Student: What is the target, and where does the binder sit?

Tutor: It is SixA, a bacterial phosphohistidine phosphatase. The site combines an exposed strand with neighboring helices and loops, and the binder is a 74-residue minibinder. All structures and binding effects here are computed predictions, not laboratory measurements.

Student: The target sequence is: MIVYVMRHAEAVEGSDTLQDEWRYLTEKGRSAAEKMSSSIARFGPKPRLTITSPLTRAVQTAEIAAEKACRKNVVVASGLLLPGADIGELVARLKECRATKRVMLVGHEPQLGALVATLLGRENETISLKKGACVALEFDPDKDGKPASFLWYLAPGKKKLTSLKKAFSRK

The starting binder is: MIPAPIFENEDYLVIVDQYGWQRVIEKATMEGISTKDEDYVVELLQKVSGITDFEEARRLVRKAKRRVKELLSQ

The predicted pose of the binder on its target:
């Protein structure tokens, strides 16, 4: 199966009148998410299901991504993509989607980097996605102990990278 | 912009936004669905609100969508 791991795009800052869970995307963040959605659709294959953190900035990112990249105009919110949620439970939830074959996950750092590292069998490495960036992995849900294959990484305004080292190397 | 709810009870929140998306959210878990499929949202609204008349529930959803569009018109 293919998993598309996407970090939410740029959001407004919180304030005394805007609690964190309701922080929404900036206009710039929406534009970046629209471009990412178009790129995923062009690269193919398209995700068939989008699952997101329930925080507004993640939901809005997922909605924009789903409009062009997903066959269904349905986005599912799950607490397993909230910051601090258990990675093992998230992996189990992803395996439950094996019949769907292509799933997008939208969430937050550092959890998404930890998920990607876990799926790649590189738990000792620090992996971090830029805001609005997406990484695609190929993953066999029926073969425990086999690492996912890295397909590509794309950050807003950058070219697609097909080398894991170039995508996440420290400088 | 924070979307205003079109329906809320102790357990559920239903929201419409200016981009044509409609959300049904369980408040305790913040889990739910967002979709552009109006009929699906109307059915979910019926289930979480207890509204038995599909046309009544559809009118609530459509009224909220019109209000959001009017607020965006200048």
């Amino acid at each position: 199966m293919i998993v598309y791991v996407m970090r939410h795009a740029e959001a407004v800052e919180g304030s005394d009148t805007l609690q964190d869970e309701w922080r929404y995307l900036t206009e710039k963040g929406r534009s970046a998410a629209e471009k990412m959605s178009s790129s995923i659709a062009r690269f193919g294959p398209k995700p068939r299901l989008t699952i997101t953190s329930p925080l507004t900035r993640a939901v809005q990112t997922a909605e924009i991504a789903a409009e062009k990249a997903c066959r269904k105009n349905v986005v599912v919110a799950s607490g397993l993509l909230l910051p601090g949620a258990d990675i093992g439970e998230l992996v189990a939830r992803l395996k439950e989607c094996r019949a769907t074959k292509r799933v997008m996950l939208v969430g937050h750092e550092p959890q998404l980097g930890a998920l990607v590292a876990t799926l790649l069998g590189r738990e000792n490495e620090t992996i971090s996605l830029k805001k609005g960036a997406c990484v695609a992995l190929e993953f066999d849900p029926d073969k425990d102990g086999k690492p996912a294959s890295f397909l590509w990484y794309l950050a807003p305004g950058k070219k697609k990278l097909t080398s894991l080292k170039k995508a996440f190397s420290r400088k | 912009m924070i979307p205003a709810p079109i329906f809320e009870n102790e357990d559920y929140l239903v929201i419409v936004d200016q981009y044509g998306w409609q959300r049904v959210i369980e408040k305790a878990t913040m889990e739910g669905i967002s979709t552009k499929d109006e009929d699906y949202v109307v059915e979910l609204l019926q289930k979480v609100s207890g509204i038995t008349d599909f046309e009544e529930a559809r009118r609530l959803v459509r009224k909220a969508k019109r209000r959001v569009k009017e607020l965006l018109s200048q």

Each candidate is compared with the incumbent, the best design so far. What does I15K do? The binder's I15, in its second strand, rests against target W22.

Tutor: It is predicted to diminish binding, and no reliable bound arrangement emerges. A charged lysine probably suits this nonpolar spot less well than isoleucine.

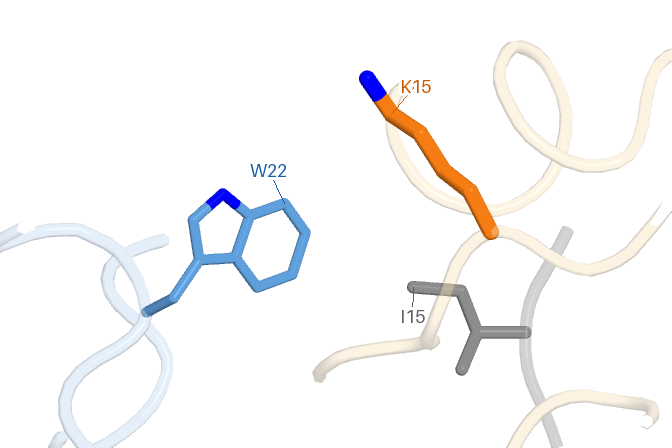
I15K beside target W22, with the old side chain gray, the new one orange and target residues blue. Throughout, dashed lines are the polar contacts of just the one model drawn; the text follows the consensus of the predictions, so the two can differ.

Student: What about T35Y? In the binder's fourth strand, T35 hydrogen-bonds to the backbone of target N73 and touches V74.

Tutor: Predicted binding is weaker, and the binder's placement becomes uncertain. Tyrosine may be too bulky here, and threonine's branched shape favors a strand.

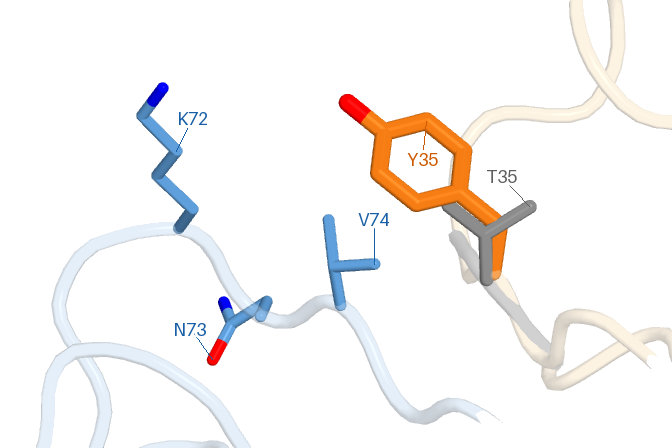
T35Y with target K72, N73 and V74.

Student: The binder's R23, in the third strand, lies against target V59 and forms a salt bridge with E63. How does R23I fare?

Tutor: It is predicted to destabilize the complex, leaving no dependable pose. Isoleucine is nonpolar like V59, but likely lacks the reach and polar tip this position needs.

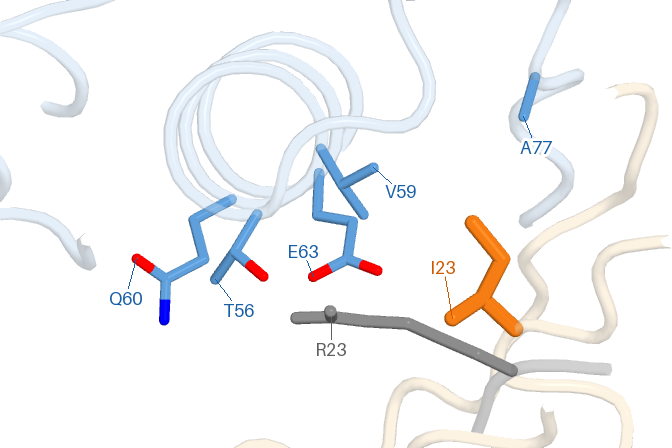
R23I with target T56, V59, Q60, E63 and A77.

Student: And W21T? The binder's W21, on that same strand, spreads across target E63, E67, N73 and V75.

Tutor: Predicted binding weakens, with no clear docking position. A small threonine presumably cannot cover the surface that tryptophan's broad ring does.

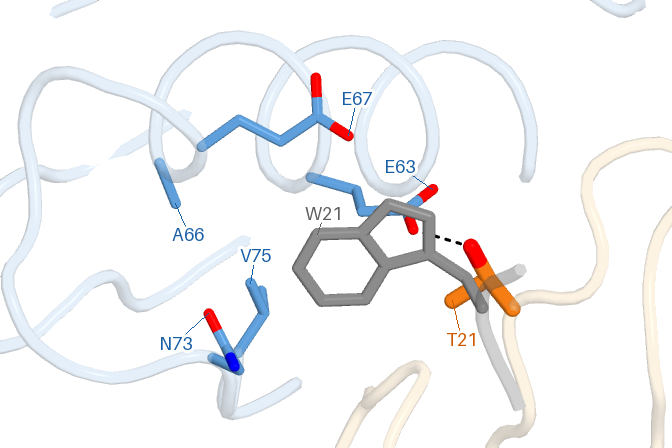
W21T with target E63, A66, E67, N73 and V75.

Student: Suppose W21H replaces that ring together with S34Y. The binder's S34 hydrogen-bonds to target E63 and pairs backbone to backbone with V75.

Tutor: The pair is predicted to diminish binding, and the geometry is unresolved. Histidine may cover too little, or tyrosine may crowd the paired strands; their effects cannot be separated.

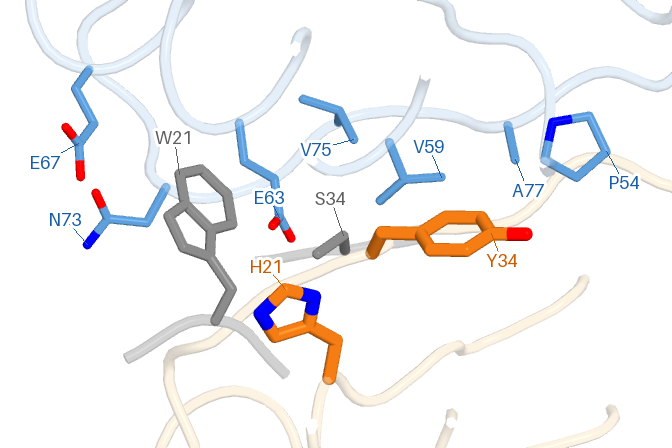
W21H and S34Y with target residues including V59, E63, E67 and V75.

Student: What if the same tryptophan changes through W21N, alongside Y40D? Y40, in the binder's first helix, has no lasting target contact.

Tutor: Predicted binding is weaker, without a trustworthy pose. Losing the ring is a plausible cause, though the aspartate could also disturb the binder's fold.

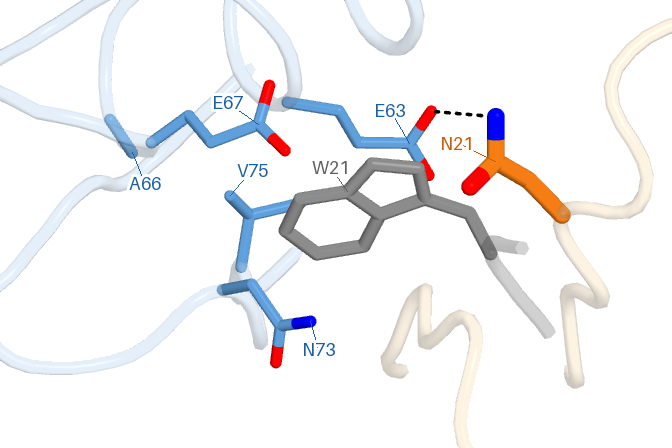
W21N with target E63, A66, E67, N73 and V75.

Student: W21R would put a positive charge where the ring meets target E63 and E67. What happens?

Tutor: It is predicted to destabilize the complex, and the binder finds no definite position. Taken together, the substitutions here suggest that a broad, flat surface matters more than complementary charge.

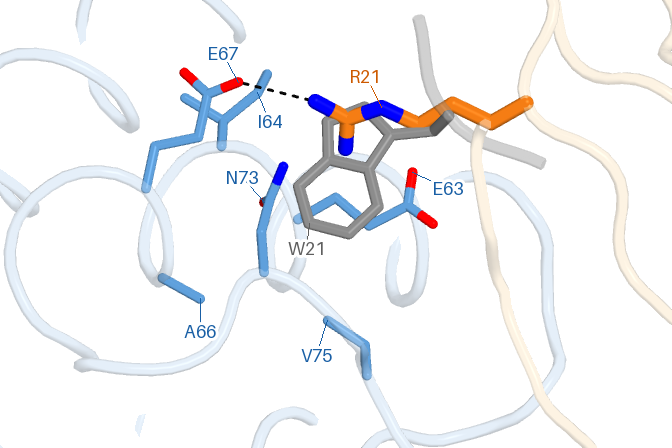
W21R with target residues including E63, E67, N73 and V75.

Student: How about S34A, removing the hydroxyl that bonds to target E63?

Tutor: Predicted binding is about the same, so the starting design remains the incumbent. Alanine loses that bond but keeps the backbone pairing with target V75, suggesting that the hydroxyl is dispensable.

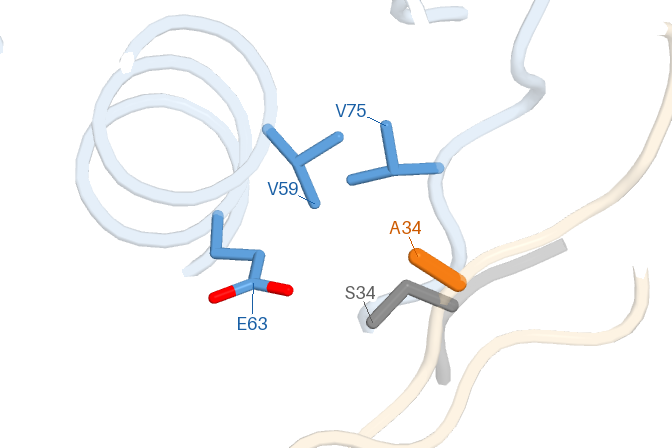
S34A with target V59, E63 and V75.

Student: V41L changes a residue in the binder's first helix that makes no regular target contact. What follows?

Tutor: It is predicted to boost binding and becomes the incumbent. L41 also stays off the target, but binder P3 now meets target W22, binder M30 meets target E21, and binder R23 hydrogen-bonds to the backbone of target P54. Leucine may adjust the binder's internal packing, shifting the interface indirectly.

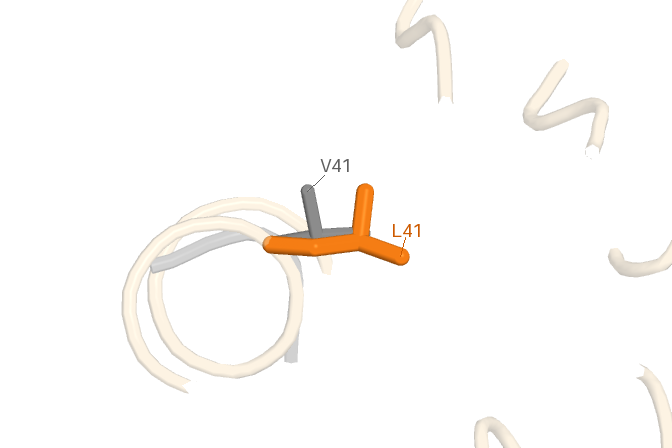
V41L, with no target residue near enough to draw.

Student: What about M1E with T52E? Both are in binder loops: M1 grazes target Y24, while T52 has no persistent contact.

Tutor: Predicted binding is much stronger, and both substitutions are carried forward. Neither glutamate holds a steady target contact. Binder R23 regains its salt bridge with target E63, while binder I2 leaves target L18, and binder P3 and I15 leave target W22. These shifts do not readily explain so large a gain, and neither substitution can be credited alone.

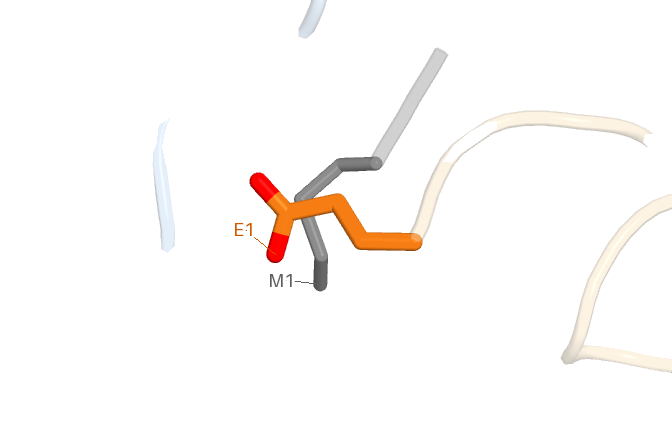
M1E, with no target residue close enough to show.

Student: The binder's K36, just past the fourth strand, forms a salt bridge with target E67 and a backbone hydrogen bond with N73. What does K36R do?

Tutor: It leaves predicted binding essentially unchanged and is not kept. Arginine preserves both interactions and leans on target N73, while binder W21 regains contact with target E67. Either long, positive side chain seems to serve.

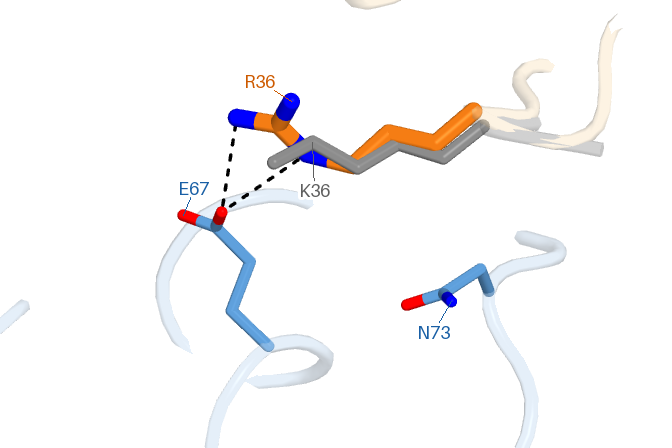
K36R with target E67 and N73.

Student: Consider M30L with T35L. The binder's M30 nestles among target E21, W22, P54 and L55, and T35 bonds to the backbone of target N73.

Tutor: Predicted binding is far weaker, and no convincing pose remains. Branched leucine may fit worse than flexible methionine, or position 35 may need threonine, as T35Y also suggests. Either or both could be responsible.

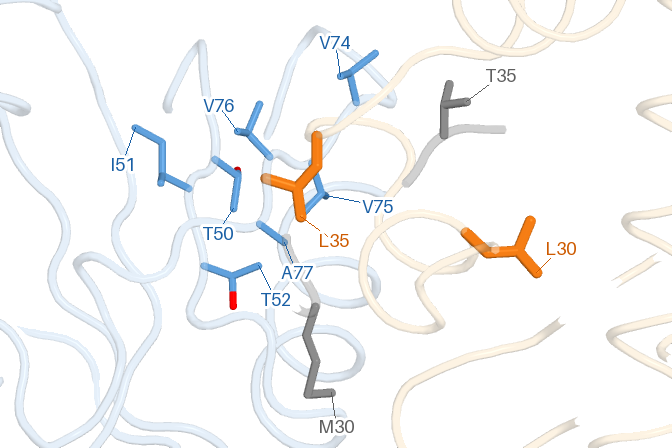
M30L and T35L overlaid on the incumbent's pose, with target residues including V74, V75, V76 and A77.

Student: And P3K? In the incumbent, P3 sits in the binder's first strand without a consistent target contact.

Tutor: It is predicted to stabilize the complex, giving a new incumbent. K3 only brushes target W22, which explains little. Replacing proline restores a backbone NH and may make the strand more regular.

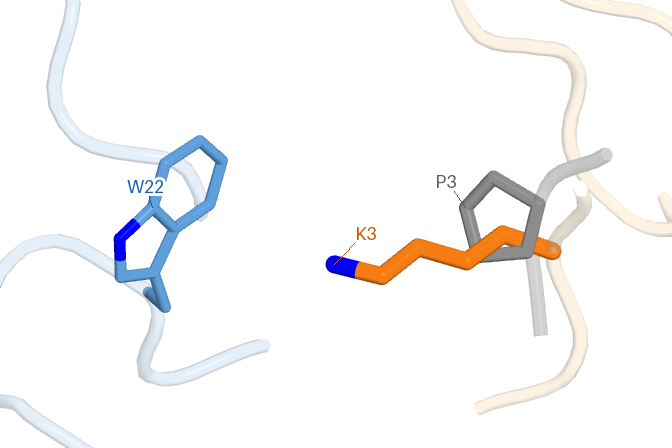
P3K beside target W22.

Student: What does R23N do to predicted binding, with the arginine still against target V59 and bridging to E63?

Tutor: It weakens it. Asparagine makes only glancing contact with those residues, and the salt bridge is gone. Like isoleucine, it is probably too short, so polarity alone seems insufficient.

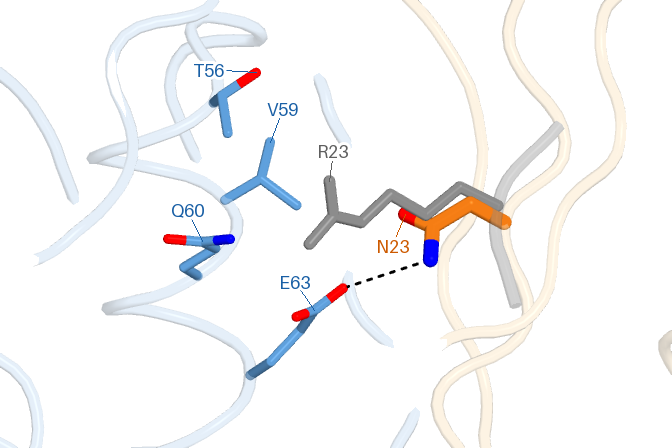
R23N with target T56, V59, Q60 and E63.

Student: E31K reverses a charge in the binder's fourth strand. E31 lies along target A77, S78 and G79, hydrogen-bonding to the backbone of G79. How does it fare?

Tutor: It is predicted to diminish binding sharply. Lysine merely skims target A77 and G79, and the hydrogen bond disappears. Glutamate can accept a bond from a backbone NH, whereas lysine's charged tip cannot, which likely accounts for the loss.

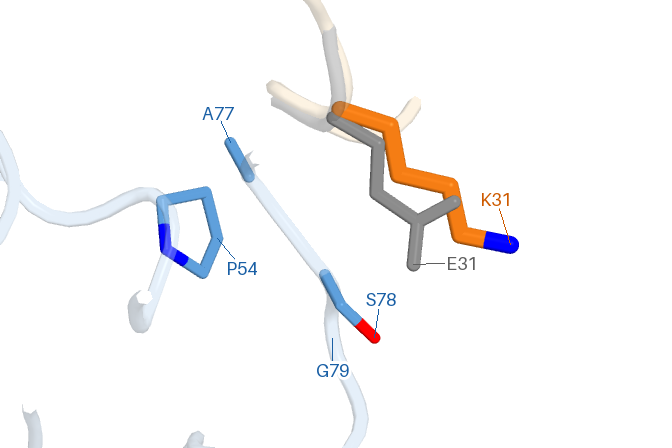
E31K with target P54, A77, S78 and G79.

Student: What about Q22M? The binder's Q22 lies between W21 and R23, with no sustained target contact.

Tutor: Predicted binding is stronger, and this candidate becomes the incumbent. M22 stays clear of the target too. Binder R23 trades its salt bridge with target E63 for hydrogen bonds to T56 and the backbone of P54, and binder E31 loses contact with target A77. Methionine may steady the strand from its other face, though that is an inference.

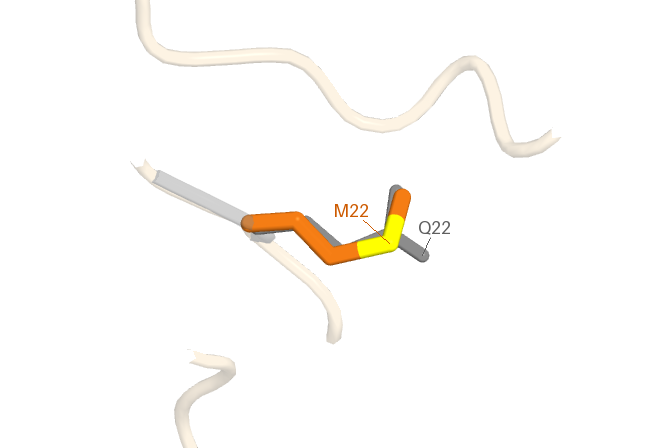
Q22M, with no target residue within drawing distance.

Student: Which design is best overall?

Tutor: That one, carrying M1E, P3K, Q22M, V41L and T52E. Its predicted binding is much stronger than the starting design's, and its interface is modelled with confidence. In it, binder E1 does reach the target, touching Y24 and hydrogen-bonding to Q60.

Its sequence is: EIKAPIFENEDYLVIVDQYGWMRVIEKATMEGISTKDEDYLVELLQKVSGIEDFEEARRLVRKAKRRVKELLSQ

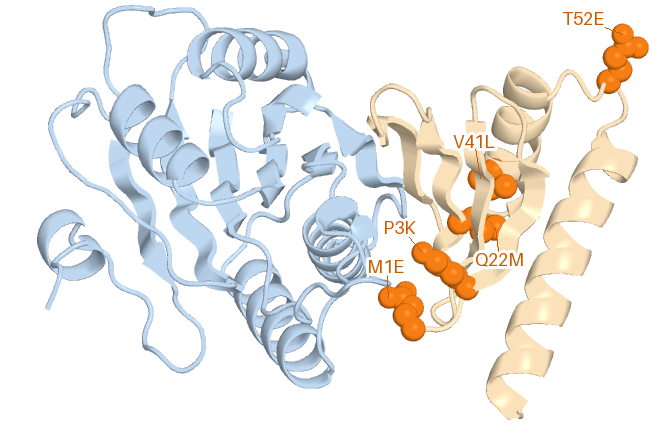
The final complex, with the target pale blue, the binder pale orange and side chains that differ from the start as orange spheres.

Student: So what does this target want from a binder?

Tutor: The predictions favor backbone pairing along the target's exposed strand: binder G32 with A77, S34 with V75, and K36 with N73. Around that pairing, they favor tryptophan at binder position 21 to cover target E63, E67, N73 and V75, a long arginine at 23 to reach past V59 to polar partners, and glutamate at 31 for the backbone of G79.

On the binder, position 34 accepts serine or alanine, 36 accepts lysine or arginine, and threonine is the preferred residue tried at 35. M30 and the nonpolar residues near target W22 look worth keeping, though M30 is never changed alone.

The predictions argue against replacing the ring at 21, shortening 23, placing lysine at 15 or 31, or adding bulk at 35. The predicted gains all come from positions with little or no target contact at the time of substitution, so the favored approach is to preserve the central contacts and refine the scaffold around them.